# Shaping a nanobody against Sm D2

The target is small nuclear ribonucleoprotein Sm D2 from Lotharella, or possibly one domain of it: MDDNNSKFGSGPFILLKKSLTASAKIYVLTNDHHKFTGYLRSFDKHCNLIIENVTEIWHEKKKNNKKIITKEKYSPIIFLRGDTIIIVSKFHAN

The starting binder is a nanobody (VHH): QVQLVESGGGLVQAGGSLRLSCAASGYTSSDFAIGWFRQAPGKEREGVAAMFGDSGRTLYADSVKGRFTISRDKGKNTVYLQMDSLKPEDTATYYCAAAALSGGYYRLSQWGQGTQVTVSS

Modelled complex:
Amino acid sequence: MDDNNSKFGSGPFILLKKSLTASAKIYVLTNDHHKFTGYLRSFDKHCNLIIENVTEIWHEKKKNNKKIITKEKYSPIIFLRGDTIIIVSKFHAN
Amino acid sequence: QVQLVESGGGLVQAGGSLRLSCAASGYTSSDFAIGWFRQAPGKEREGVAAMFGDSGRTLYADSVKGRFTISRDKGKNTVYLQMDSLKPEDTATYYCAAAALSGGYYRLSQWGQGTQVTVSS
């Protein structure tokens, strides 16, 4: 079975609480395969998130040639619905 | 062009109540998120409460859950934060922020200017 080390499955949001308290950068993967990194500013029990200084990265395929284009977008704040999230983890630069 | 105006801040004794308002104008869609943030001197900005889209799904920080209530006036694009049982640690400048739905995500389009809430012991 796949990624059963998800932070959602291992406890009552211990990672999110630690990240909020430490003002640490988090990483979020969503079900449309967008990757977000930014600073957690709030969360709830449904894993709805408010994230600040967010870099969003995703990949798009060109139609004919299977080329993959990396897209990047900055948002000062993103409000993420918990039902879109696959993985939340602590961001590690290395 | 989106404009946000906060009001309702002030000085209140511990245990008291205040109601903050955030009036948003310039939105062409009813599907946006509005959140309240606060920042005390020397501290990081904290997300206090948010309402996501027309569904009315809400988020509350643990520090305010059960004491603060976010609500929306559907006809006026105004969001309220009812703050009850206020404590001195709730003292901060309170900001609203609005995020339009874009590409499946609520992304910030505007901050408000802030309104001061001071809770005396």

The site lies mostly on the target's strands, with hydrophobic I50, I77 and F79 flanked by charged R41, E52, E56, K73 and R81. The binder meets it with both its CDR loops and its framework. Residues are numbered sequentially along each chain, not by an antibody scheme.

All structures and binding outcomes here come from computation, and none is measured. Each variant is built on and compared with the current lead, initially the starting binder.

## CDR3 beside target F79

Problem. Binder G104, in CDR3, makes no steady contact with the target. What does G104T do?

Solution. The mutation is predicted to be severely damaging, and no reliable pose emerges. Lost contacts cannot explain this. The loop may need glycine's small size or unusual backbone angles.

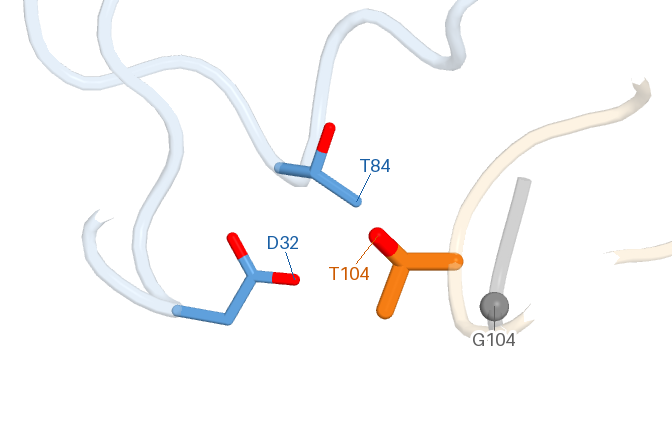
G104T near target D32 and T84, with the old side chain gray, the new one orange and target residues blue. Throughout, dashed lines are the polar contacts of just the one model drawn; the text goes by what most predictions agree on, which may be fewer bonds.

Problem. Binder Y106, in CDR3, lies against target F79 and hydrogen-bonds with it, backbone to backbone. How does Y106F fare?

Solution. It is predicted to be tolerated, with essentially no change, so the lead stays. The backbone bond persists, the packing on F79 fades, and binder D54 gains a salt bridge to target R81. The hydroxyl seems dispensable.

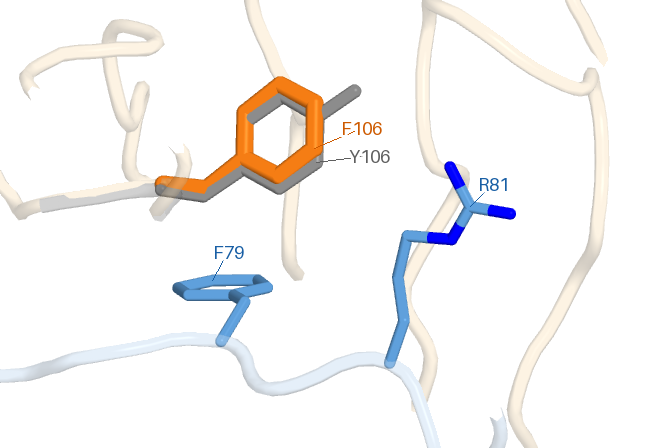
Y106F with target F79 and R81.

## CDR2 and the surface around F79

Problem. Binder F52, in CDR2, covers target N48, F79, L80 and R81, while A97 in CDR3 only grazes F79. What follows from F52I with A97I?

Solution. The pair is predicted to be damaging. I52 reaches only N48 and F79. I97 meets target I77 and F79, while binder F37 trades F79 for target R41. Lost aromatic coverage or crowding near F37 could be responsible.

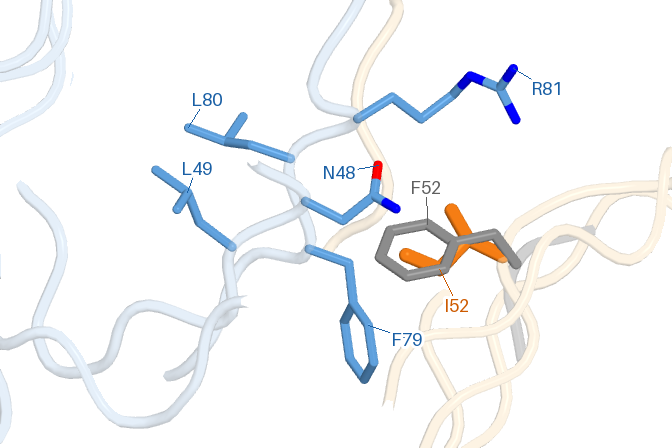
F52I with target N48, L49, F79, L80 and R81.

Problem. Binder L59, in CDR2, rests on target F43, D44, N48, L49 and I50. What is the effect of L59P?

Solution. Proline is predicted to be damaging here. It retains only D44. Binder G47 loses its hydrogen bond to target S42, and binder A50 and F52 also lose contacts, despite some gains elsewhere. Proline probably lacks the reach to fill this patch and may distort the backbone.

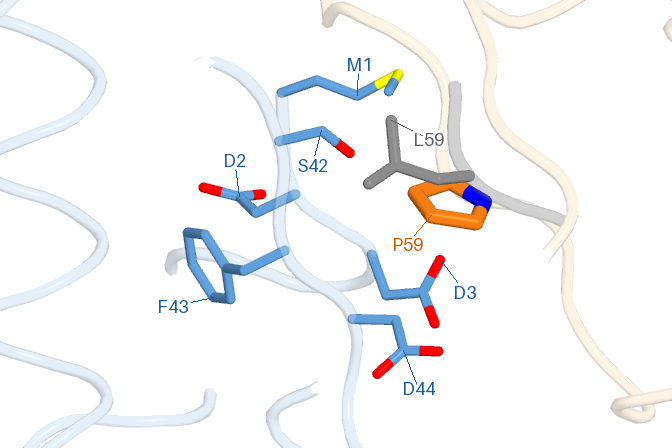
L59P, with the earlier binder overlaid on the variant's pose, near target S42, F43 and D44.

Problem. Back in CDR3, Y106E places an acid where the binder's tyrosine meets target F79. How does it fare?

Solution. The change is predicted to be strongly damaging and leaves no trustworthy pose. Since phenylalanine is tolerated, the likely cause is losing the ring or putting a charge beside a hydrophobic surface.

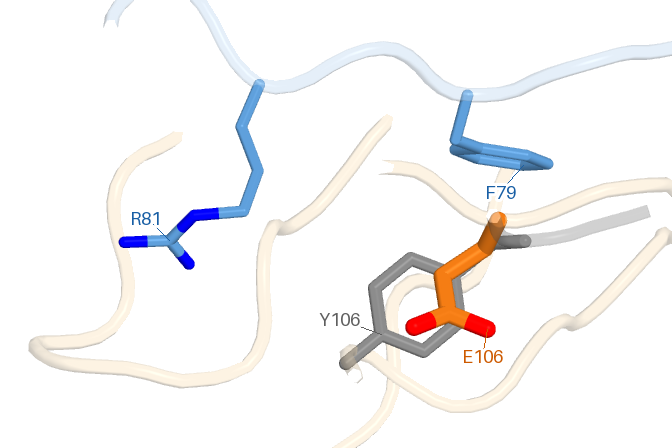
Y106E with target F79 and R81.

Problem. F52L and L59P together alter the binder's CDR2 contacts with target F79 to R81 and with the patch around F43 and I50. What happens?

Solution. This combination is predicted to be severely damaging, with no dependable pose. L59P alone costs less, which suggests that removing the ring at 52 adds to the harm, at least in this pairing.

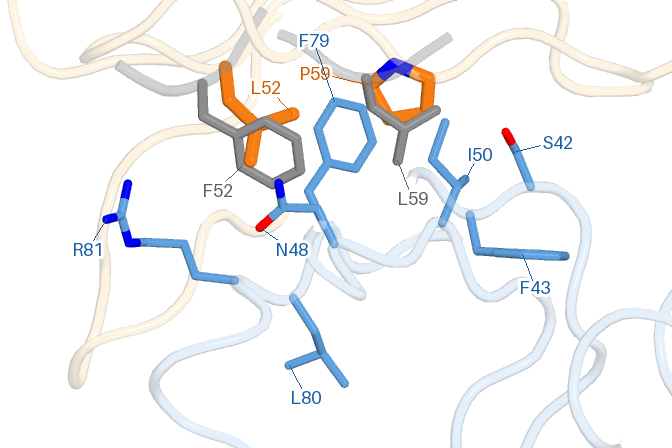
F52L and L59P with target S42, F43, N48, I50, F79, L80 and R81.

## The polar rim

Problem. Binder S55, in CDR2, brushes target R81. R107, in CDR3, forms a salt bridge with target E56 but also lies against the like-charged K73. What do S55D and R107Y do together?

Solution. They are predicted to be advantageous, and this variant becomes the current lead. Binder D55 and D54 both form salt bridges with R81, which binder Y106 now touches too. Y107 hydrogen-bonds to E56 and packs against target E56, K73 and I78. Better charge matching probably helps, as R81 gains acidic partners and K73 loses a repelling neighbor, but neither mutation is tested alone.

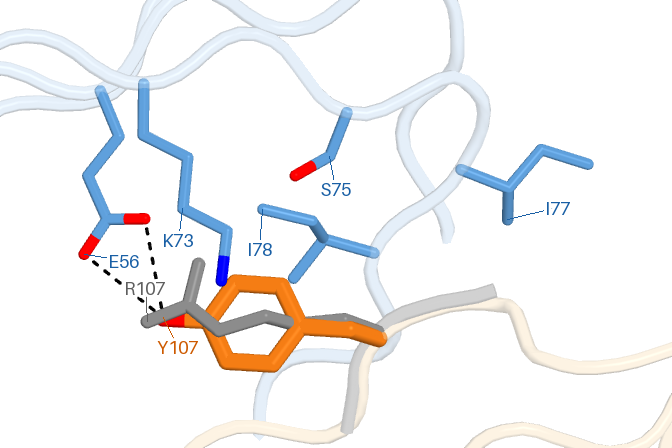
R107Y with target E56, K73, S75, I77 and I78.

Problem. The binder's new Y107 spans target E56, K73 and I78. What about Y107P?

Solution. The mutation is predicted to be highly damaging, and no convincing pose is found. Proline offers neither the reach nor the hydrogen bonding of arginine or tyrosine. It may also bend the backbone where binder residues 106 and 108 pair with the target strand.

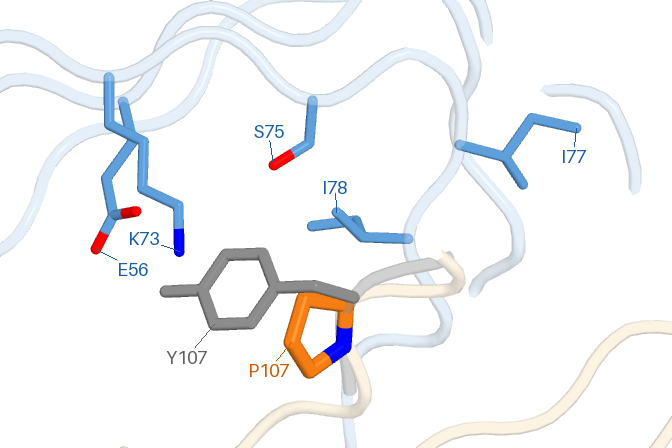
Y107P with target E56, K73, S75, I77 and I78.

Problem. Binder Y105, in CDR3, hydrogen-bonds to target T30 and D32 and nestles against them and H34, F36 and L80. How does Y105Q fare?

Solution. Glutamine is predicted to be damaging. It keeps L80 and finds hydrogen bonds to target T84 and the backbone of R81, but leaves the rest of the pocket. These bonds apparently cannot replace the ring's broad fit.

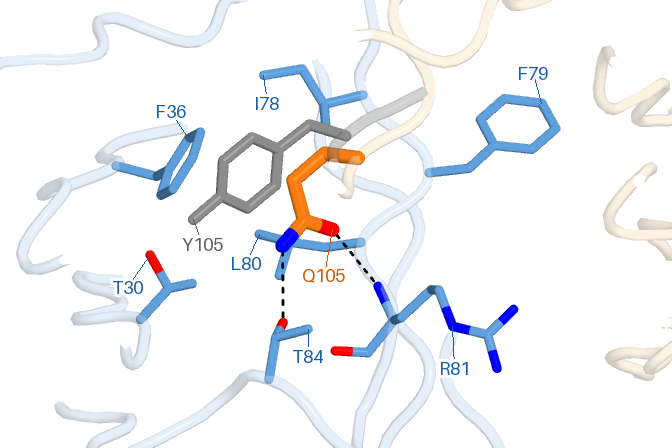
Y105Q with target T30, F36, L80, R81 and T84.

Problem. Y105I puts a purely hydrophobic binder side chain into the same pocket by target T30, D32 and F36. What results?

Solution. It is predicted to be very damaging, with no reliable pose. Isoleucine lacks both the flat ring and the polar tip, and the pocket seems to favor having both.

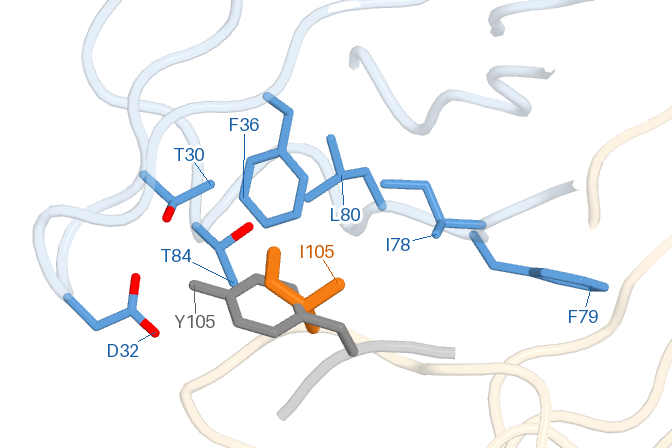
Y105I with target T30, D32, F36 and L80.

## The strand at target I77

Problem. Binder L108, in CDR3, sits on target P76 and I77 and shares a backbone hydrogen bond with I77. What does L108W do?

Solution. Tryptophan is predicted to be strongly damaging. The binder adopts a different pose, with W108 against target S42, F43 and D44, hydrogen-bonded to S42 and the backbone of F43. The bulky ring probably does not fit the original spot.

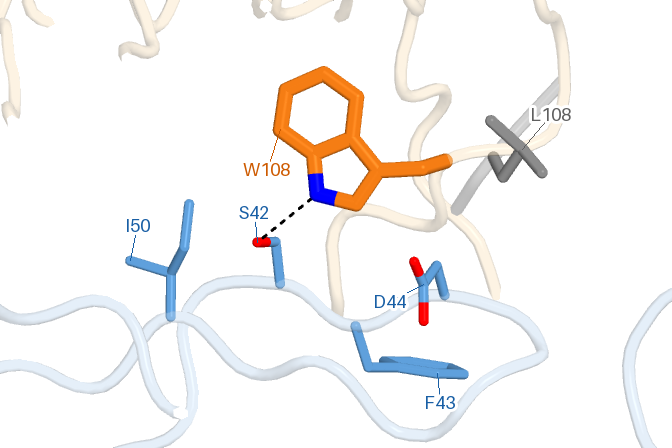
L108W, with the earlier binder overlaid on the variant's pose, near target S42, F43, D44 and I50.

Problem. Binder G35, in CDR1, scarcely reaches target F79, while L108 lies on P76 and I77. How do G35Y and L108F fare together?

Solution. The variant is predicted to be damaging. Y35 meets target I50 and I77, and F108 keeps the backbone bond while packing on I77 and F79. However, binder F37 loses I50 and F79, and binder G47 loses its backbone bond to target R41. The added rings seem to displace existing contacts, though their separate shares are unknown.

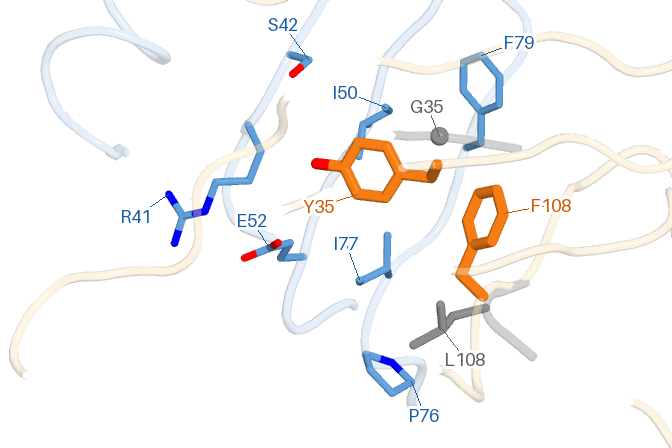
G35Y and L108F with target R41, I50, P76, I77 and F79.

## Around target N48 and R81

Problem. Binder T58, in CDR2, only skims target D44. What is the effect of T58H?

Solution. Histidine is predicted to be tolerated, making no real difference, and is not carried forward. It too only skims D44, while binder F52 loses contact with target L80. Position 58 appears peripheral.

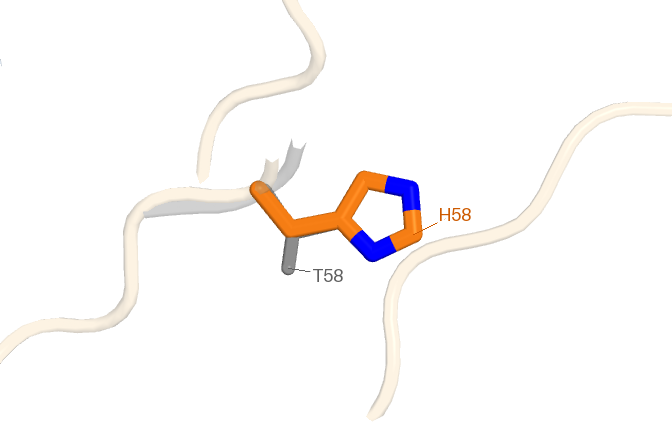
T58H, with no target residue close enough to be drawn.

Problem. In the current lead, binder F52 covers target N48, F79, L80 and R81. What does F52W do?

Solution. The larger ring is predicted to be advantageous, giving a new lead. W52 packs against N48, F79 and R81, but not L80. With no new partner, the contacts alone do not explain the gain. A broader aromatic face may cover this surface better, consistent with the poorer results of variants carrying isoleucine or leucine here.

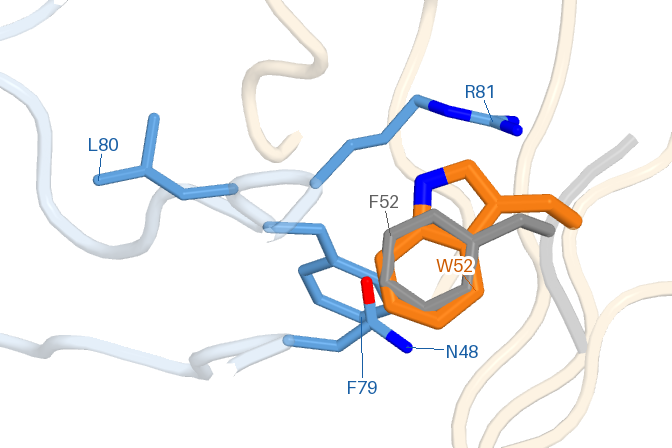
F52W with target N48, F79, L80 and R81.

## Along the strand from target P76 to L80

Problem. Binder A50, in CDR2, touches target F79, and Y105 fills the pocket by T30 and D32. What follows from A50N with Y105H?

Solution. Together they are predicted to be severely damaging. N50 contacts target I50 and F79. H105 keeps the bond to D32 but loses the T30 bond and the H34 contact, and binder L108 leaves target P76. A polar amide among hydrophobic residues or the shorter ring could be to blame, or both.

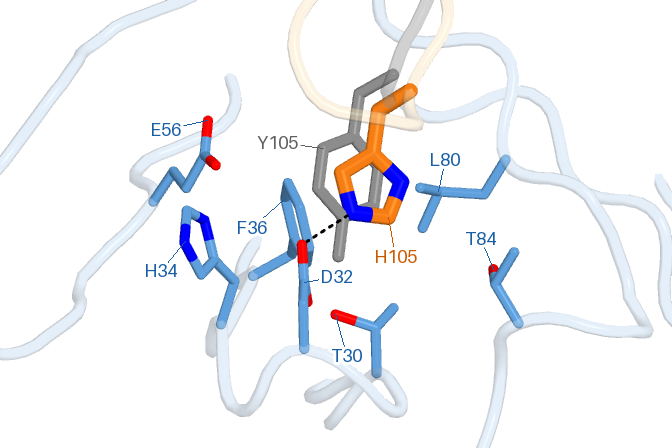
Y105H with target T30, D32, H34, F36 and L80.

Problem. Binder T58 lightly brushes target D44 and N48, while Y106 packs and pairs with F79. How do T58N and Y106W fare?

Solution. This pair is predicted to be damaging. N58 still grazes D44, and W106 keeps the F79 interactions and adds target R81, so the contacts offer no clear explanation. Tryptophan may be too bulky here, but T58N cannot be ruled out.

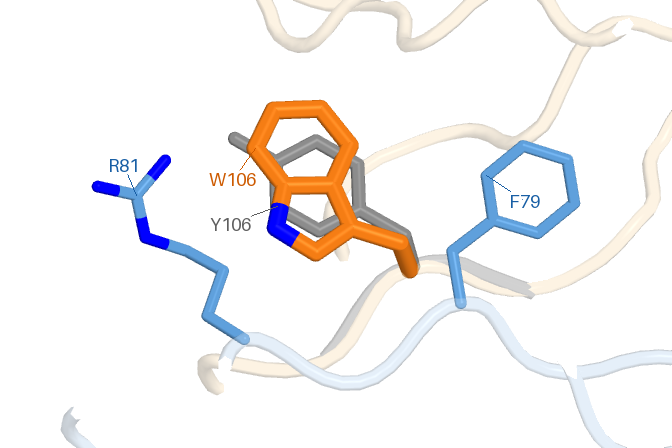
Y106W with target F79 and R81.

Problem. L108P alters the binder residue that rests on target P76 and pairs with the backbone of I77. What happens?

Solution. Proline is predicted to be highly damaging. It touches target I77 and F79, but the backbone bond disappears, plausibly because proline has no amide hydrogen to donate. Binder G47, A50 and L59 also lose contacts, suggesting that the disturbance spreads.

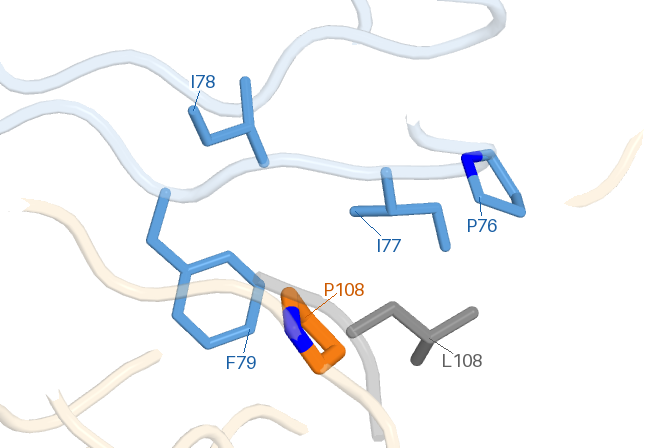
L108P with target P76, I77, I78 and F79.

## The whole interface

The best design carries F52W, S55D and R107Y: QVQLVESGGGLVQAGGSLRLSCAASGYTSSDFAIGWFRQAPGKEREGVAAMWGDDGRTLYADSVKGRFTISRDKGKNTVYLQMDSLKPEDTATYYCAAAALSGGYYYLSQWGQGTQVTVSS

It is predicted to bind far better than the starting nanobody, with a confidently modelled interface.

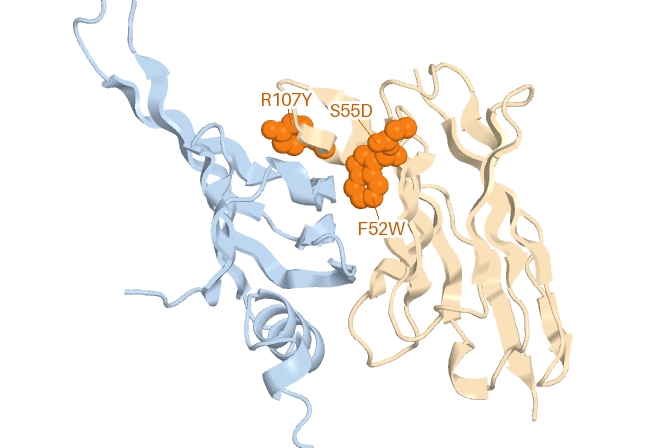
The final complex, with the target pale blue, the binder pale orange and side chains that differ from the start as orange spheres.

The predictions favor a binder that covers target I50, I77 and F79 with close-fitting hydrophobic residues while pairing its CDR3 backbone with I77 and F79. On the binder, that means glycine at 104, tyrosine at 105 for the T30 and D32 pocket, tyrosine or phenylalanine at 106, and leucine at 108. In CDR2, they favor a large aromatic at 52, preferably tryptophan, and leucine at 59.

At the rim, the favored combination is aspartate at binder 55 facing target R81, with tyrosine at binder 107 beside target E56 and K73. The framework retains its salt bridges, from binder E44 to target R41 and binder R45 to target E52.

The predictions argue against proline at binder 59, 107 or 108, an acid at 106, loss of the tyrosine at 105, and extra bulk around 108. Additional contacts seem to offer little when they displace those already in place.